A lysine near the end of a helix, with arginines close on either side, is the landmark of this site on ArsR, a bacterial regulatory protein. The binder is a nanobody of 120 residues.

Target sequence: MQNPAPENLDLILAALGDPARRRAVEFLKDGPRRAGEIAEAAGMSGPAMSRHLRVLRKTRLITEERVEEDARIKLYRLERAPFEALSGWLEEVSAFWGDSLQALKAHAESVVREEKGAGKSPPVRAARRSGP

Starting nanobody: QVQLQESGGGLVQAGGSLRLSCAASGSISSMLAMDWDRQAPGKQRELVATITSDGSTNYADSVKGRFTISRDNAKNTVYLQMNSLKPEDTAVYYCNALRLSSGLDEPDYWGQGTQVTVSS

In silico complex, binder last:
């Protein structure tokens, strides 16, 4: 497999813990943007947004790209991998609750069947097994 | 408040190597990220290399394979090993640190810079 550090959920969550950084990410869903555009969309000053963009860049949630013809123009773009990692973790947590609900439903259904069909209880003590 | 001081710059012939150091006056273990940036005359400052608190590194395409960023938390120092230097690497190199804080925004910490000159 590759040598990149696994996506670090602690860094991703720390970066996204600030509402302004979440707003910046939401605005960047529509494509690359200049810092001034992001600041305006988030309702904050240019310098304040610049610090948030540095946090997002250093945690690799966004990248900085420069216009080929004019390197003074910087655009910021979302990186996909950190968000895929976060989504995967949330899916794992959600699957746990779904599995628990399925198990509870199955148990409840088996209890109803036992109340209707008395005598379906399995033996309390397991018999010895032979072979493999 | 953390102060950063760069050292290790100088004049070197193309193909040579230099190791830059960035000594911090306080603990760097609390920093989200530490970077080396550079600025050539008449150009905008550009990111060269980043090391995050988890040890991950990232590099500008122009320096990949030639430069290595590393850190020593016990010495509160970040390094930039620069190999196979080219004249286009000539610039003032700056160390900076970003601490993630809750509440009020905290400015980035920057050093004063160290000059690297690569002669052909």
């Amino acid at each position: 497999m590759q040598n990149p550090a696994p996506e670090n959920l602690d860094l991703i969550l720390a970066a996204l813990g600030d509402p302004a950084r979440r707003r910046a990410v939401e605005f960047l869903k529509d494509g690359p943007r200049r810092a001034g555009e992001i600041a305006e969309a988030a309702g904050m000053s240019g310098p304040a947004m610049s610090r948030h963009l540095r946090v997002l860049r250093k945690t690799r949630l966004i990248t900085e790209e420069r216009v080929e013809e004019d390197a003074r123009i910087k655009l910021y773009r979302l990186e996909r991998a950190p968000f895929e990692a976060l989504s995967g973790w949330l899916e794992e947590v959600s699957a746990f609750w779904g599995d628990s609900l399925q198990a509870l439903k199955a148990h409840a259904e088996s209890v109803v069947r036992e109340e209707k069909g008395a005598g379906k209880s399995p033996p309390v003590r397991a018999a010895r097994r032979s072979g493999p | 408040q953390v102060q950063l001081q760069e050292s290790g710059g100088g004049l070197v012939q193309a193909g040579g190597s230099l190791r830059l150091s960035c000594a911090a006056s306080g603990s760097i273990s609390s920093m989200l990220a530490m970077d080396w940036d550079r600025q050539a005359p008449g150009k905008q400052r550009e990111l060269v290399a980043t090391i995050t608190s988890d040890g991950s590194t990232n590099y500008a395409d122009s320096v990949k394979g030639r430069f290595t960023i590393s850190r020593d938390n016990a010495k509160n120092t970040v390094y930039l090993q620069m190999n196979s230097l080219k004249p286009e690497d000539t610039a003032v190199y700056y160390c900076n640190a970003l601490r993630l804080s809750s509440g009020l925004d905290e400015p980035d910490y920057w050093g004063q810079g160290t000059q690297v000159t690569v002669s052909s």

Every structure and effect on binding described here is computed, not measured. Residues are numbered sequentially along each chain, not by an antibody scheme. Each step modifies the incumbent, the best design so far, and only improvements carry forward. The starting nanobody has no reliably modelled placement on ArsR.

## Step 1: S101I and D105V

Given S101I and D105V, predicted binding stays about level. Both substitutions replace polar CDR3 side chains with branched hydrophobic ones, but the nanobody remains without a dependable pose, so there are no contacts to interpret.

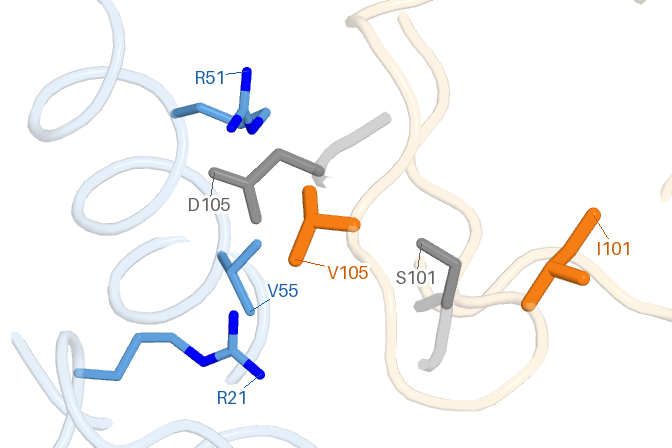
D105V and S101I near target Arg21, Arg51 and Val55, with the old binder laid onto the new pose (old side chains gray, new orange, target blue). Here and below, any dashes link polar atoms that lie close in one sampled model; a bond that most other predictions lack is treated as absent in the text.

## Step 2: N58Q and S101M

With N58Q and S101M, the nanobody is predicted to bind about as tightly as the incumbent. A longer amide in CDR2 and a flexible hydrophobic side chain in CDR3 leave its placement unresolved.

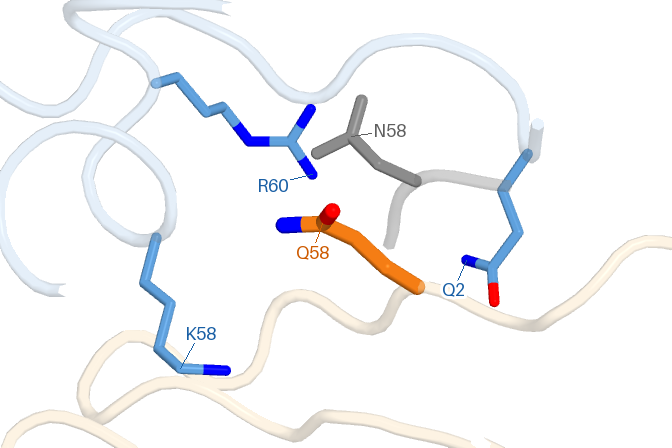
N58Q with target Gln2, Lys58 and Arg60.

## Step 3: M31F and T52W

There is reason to expect that M31F and T52W make binding far stronger. A defined pose emerges, in which CDR2's Trp52 hydrogen-bonds to the backbone of target Lys58 and lies against target Arg60. An indole suits both jobs, offering an NH donor and a broad face. Phe31 in CDR1 makes no persistent contact, so tryptophan is the likelier contributor, though neither is tested alone. This design becomes the incumbent.

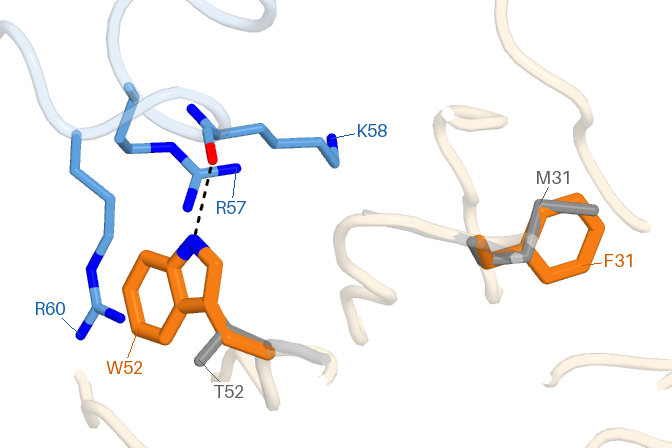
T52W and M31F near target Arg57, Lys58 and Arg60, with the old binder laid onto the new pose.

## Step 4: D54S and L100A

When D54S and L100A are applied, modelled binding weakens sharply, and the pose becomes uncertain. In the incumbent, CDR2's Asp54 forms a salt bridge with target Arg60, and CDR3's Leu100 rests on target Leu11. Serine lacks the charge and alanine the reach; either loss could be responsible.

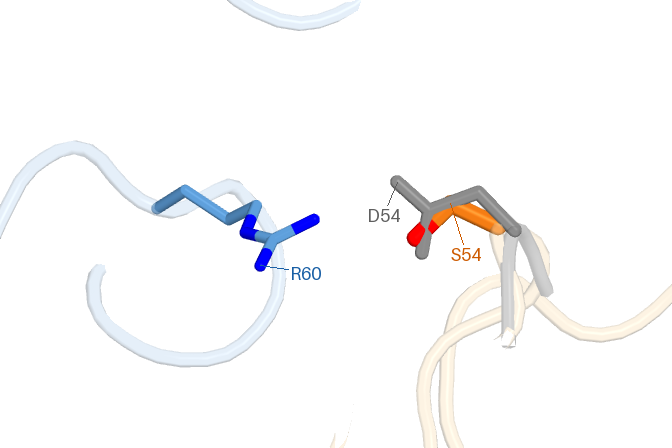
D54S and target Arg60, with the variant laid onto the earlier pose.

## Step 5: D35F and L104V

Relative to the incumbent, D35F and L104V are predicted to strongly disfavor the complex. CDR1's Asp35 pairs with target Arg57 and Lys58, whose charges phenylalanine cannot balance. CDR3's Leu104 covers target Ala14, Ala15 and Val55, which the shorter valine may struggle to span. No reliable pose survives the pair.

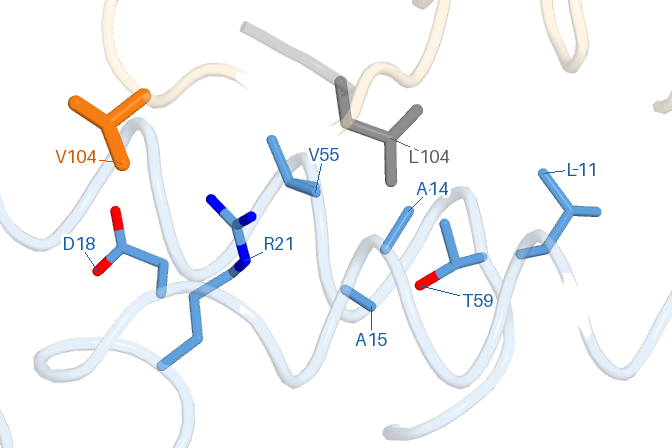
L104V near target Ala14, Ala15 and Val55, with the variant laid onto the earlier pose.

## Step 6: D108E

Predicted binding, given D108E, holds roughly steady. CDR3's Asp108 forms a salt bridge with target Arg54; glutamate preserves it and adds packing against the same arginine. Either acid apparently serves, and the incumbent stands.

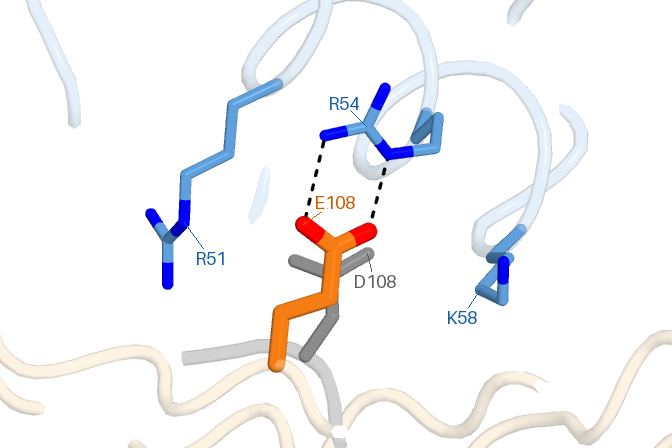
D108E with target Arg51, Arg54 and Lys58.

## Step 7: D35S and N96E

The nanobody carrying D35S and N96E is predicted to be a far looser binder, with no settled pose. Serine forfeits Asp35's salt bridges to target Arg57 and Lys58, while glutamate replaces CDR3's Asn96, a hydrogen-bond partner of that lysine. Supplying an acid at this other position does not appear to compensate.

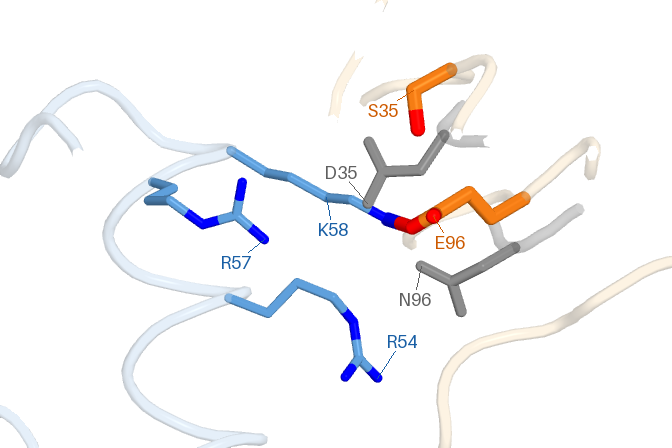
N96E and D35S with target Arg54, Arg57 and Lys58.

## Step 8: L32F

L32F can be expected to make binding weaker. CDR1's Leu32 nestles against target Leu11, Lys58 and Thr59, and phenylalanine touches the same residues. The contacts alone do not explain the decline; a rigid ring may fit this spot less well than an aliphatic side chain.

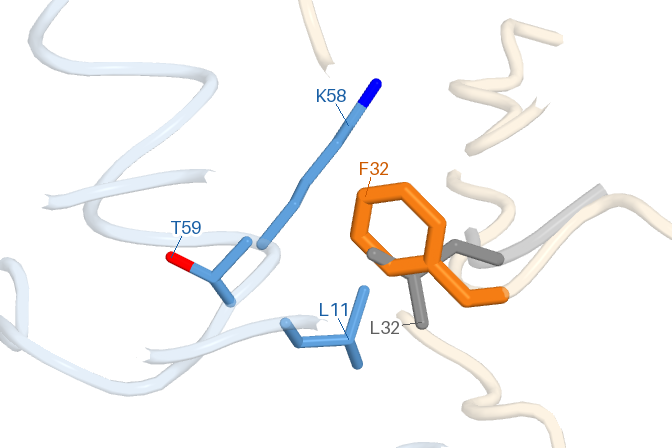
L32F with target Leu11, Lys58 and Thr59.

## Step 9: L98A and G103Q

Once L98A and G103Q are made in CDR3, the predicted association weakens. Leu98 lies against target Val55 and Lys58, whereas alanine reaches only the lysine. Gly103 grazes target Ala14 and Arg21, and glutamine holds no lasting contact. Lost hydrophobic packing is a plausible cause, but so is reduced loop flexibility.

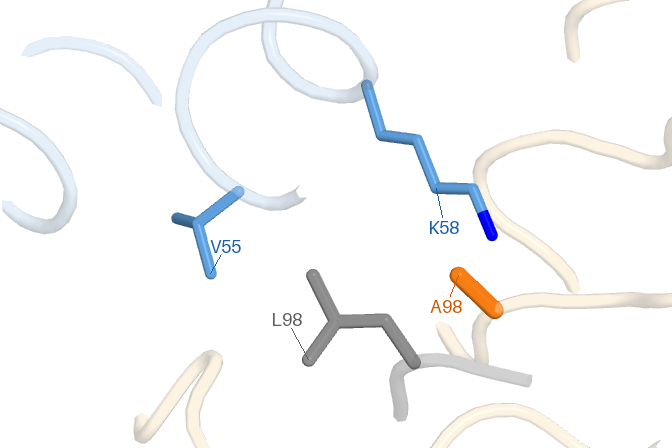
L98A with target Val55 and Lys58.

## Step 10: L32I and D108E

Compared with the incumbent, L32I and D108E seem to favor the modelled complex. Ile32 keeps leucine's partners, target Leu11, Lys58 and Thr59. Glu108 packs against target Arg54 and extends its salt bridging to Lys58, although the nanobody's Arg45 now sits near the like-charged Arg54. Since D108E alone changes little, isoleucine's shape probably helps, by itself or together with glutamate. Both substitutions carry forward.

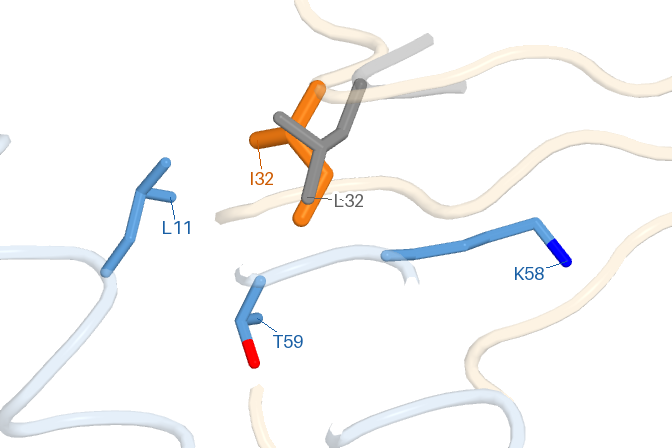
L32I with target Leu11, Lys58 and Thr59.

## Step 11: I32F and S56R

Given I32F and S56R, predicted binding drops steeply. Phe32 keeps the same neighbors but repeats the ring disfavored in step 8. In CDR2, Ser56 hydrogen-bonds to target Arg60; arginine instead leans on target Ala5 and Arg60, bringing positive charges together. Both substitutions may hurt, despite a new salt bridge between the nanobody's Asp105 and target Arg21.

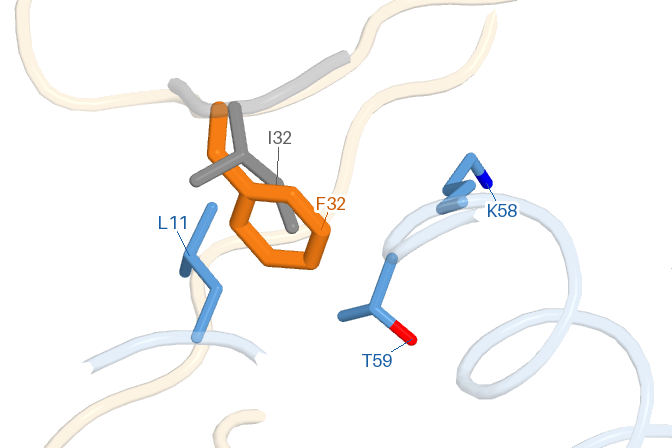
I32F with target Leu11, Lys58 and Thr59.

## Step 12: D54E and N96S

D54E and N96S yield a looser predicted binder than the incumbent. Glu54 retains the salt bridge to target Arg60, and Ser96 the hydrogen bond to target Lys58. Elsewhere, the nanobody's Leu100 shifts from target Leu11 to Ala14, its Asp35 gains packing on Lys58, and its Arg45 is no longer close to Arg54. These mixed changes give no clear explanation, though side-chain length may matter.

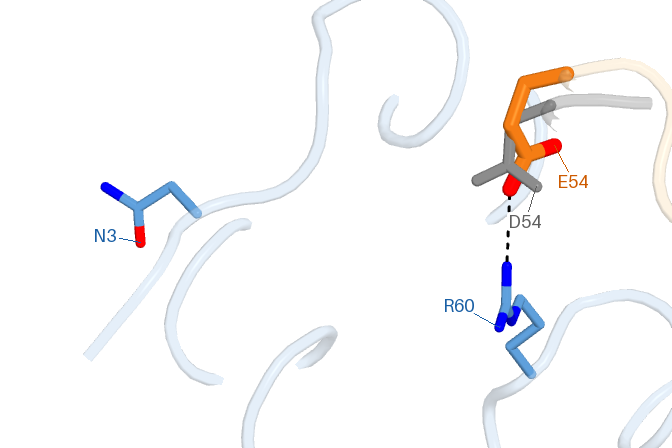
D54E with target Asn3 and Arg60.

## Step 13: N96V and L100D

N96V and L100D are expected to make binding much weaker, and the pose loses definition. Valine cannot reproduce Asn96's hydrogen bond to target Lys58, and aspartate puts a charge where Leu100 meets the nonpolar target Leu11. Both are plausible chemical mismatches.

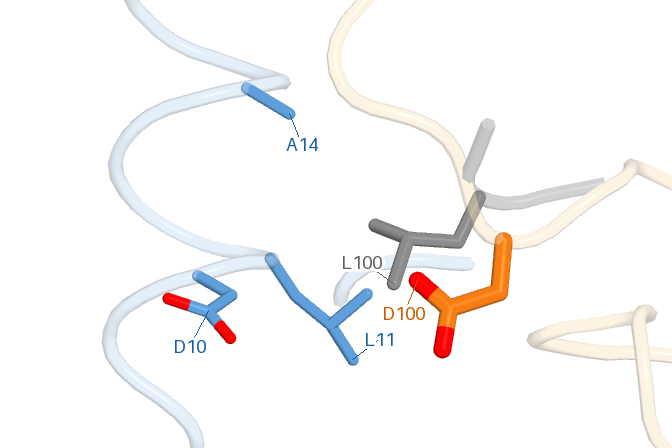
L100D near target Asp10, Leu11 and Ala14, with the variant laid onto the earlier pose.

## Step 14: D35H and E106Y

When D35H and E106Y are applied, the modelled interaction weakens greatly, leaving no trustworthy pose. Histidine cannot supply Asp35's negative charge to target Arg57 and Lys58. CDR3's Glu106 only brushes target Arg51, but tyrosine removes another acid from beside a basic surface. Every replacement tried for Asp35 accompanies a large decline, though always with a second substitution.

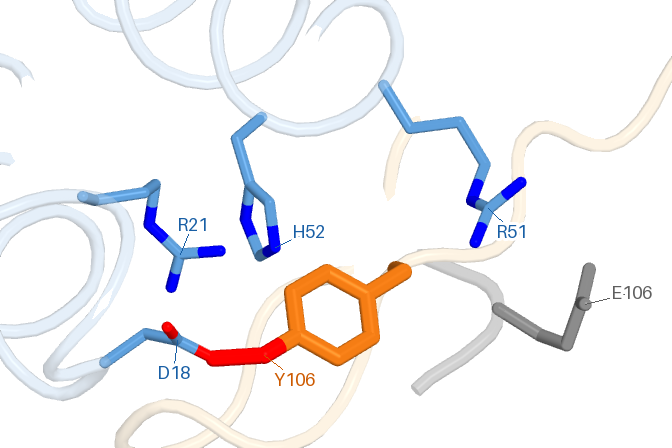
E106Y with target Asp18, Arg21, Arg51 and His52.

## Step 15: T50D and S56E

Against the incumbent, T50D and S56E are predicted to disfavor the complex heavily, and the placement becomes unreliable. In CDR2, Thr50 hydrogen-bonds to target Arg57 and Ser56 to target Arg60. Acids look like natural partners for these arginines, but they may disturb the hydrogen-bond geometry or crowd the nanobody's existing negative charges.

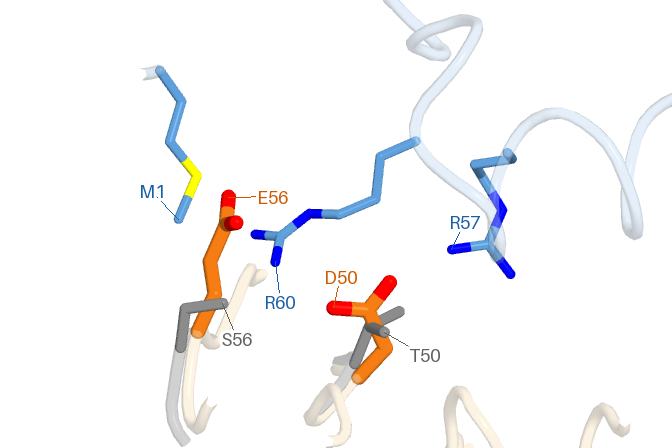
S56E and T50D near target Arg57 and Arg60, with the variant laid onto the earlier pose.

## Step 16: P107K

With P107K, predicted binding rises. CDR3's Pro107 skims target Arg51, while lysine makes no stable contact, so the gain looks indirect. Removing proline's backbone constraint may let the loop settle, consistent with the nanobody's Leu100 gaining contact with target Ala14. The substitution is kept.

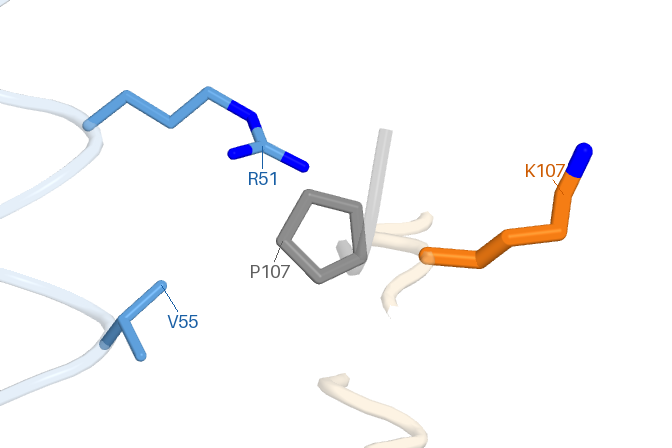
P107K with target Arg51 and Val55.

## What the target wants

The best design carries M31F, L32I, T52W, P107K and D108E. It has a confidently modelled interface and is predicted to bind far better than the start.

Final nanobody: QVQLQESGGGLVQAGGSLRLSCAASGSISSFIAMDWDRQAPGKQRELVATIWSDGSTNYADSVKGRFTISRDNAKNTVYLQMNSLKPEDTAVYYCNALRLSSGLDEKEYWGQGTQVTVSS

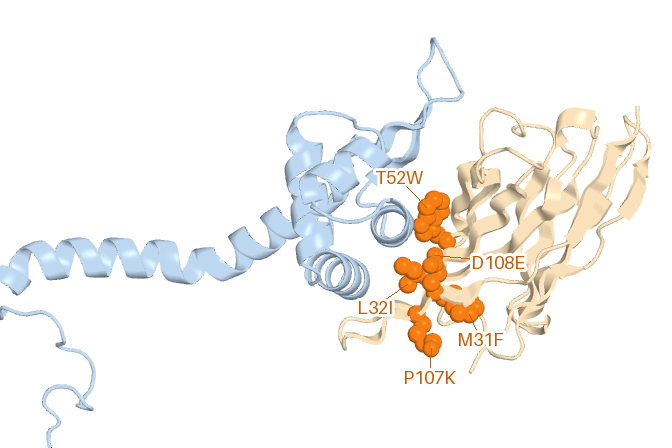
The whole final complex, with the target pale blue, the binder pale orange and side chains that differ from the start as orange spheres.

The predictions favor well-placed acids facing ArsR's basic residues: the nanobody's Asp35 against Arg57 and Lys58, Asp54 against Arg60, Glu108 against Arg54, and Glu106 against Arg21 and Arg51. Neutral hydrogen-bonding groups complete the network, with Thr50, Ser56 and Asn96 meeting target Arg57, Arg60 and Lys58 respectively. The nanobody's Trp52 adds a broad ring against Arg60 and a bond to the Lys58 backbone.

Around target Leu11, Ala14 and Val55, the models favor aliphatic side chains, namely the nanobody's Ile32, Leu98 and Leu100. Its framework residues Leu47 and Trp110 add packing on target Arg57 and Arg54.

On the nanobody, the predictions argue against phenylalanine at 32. Less certainly, because these substitutions come in pairs, they discourage removing the charge at 35 or 54, shortening the CDR3 leucines, and placing charges at 50, 56, 96 or 100.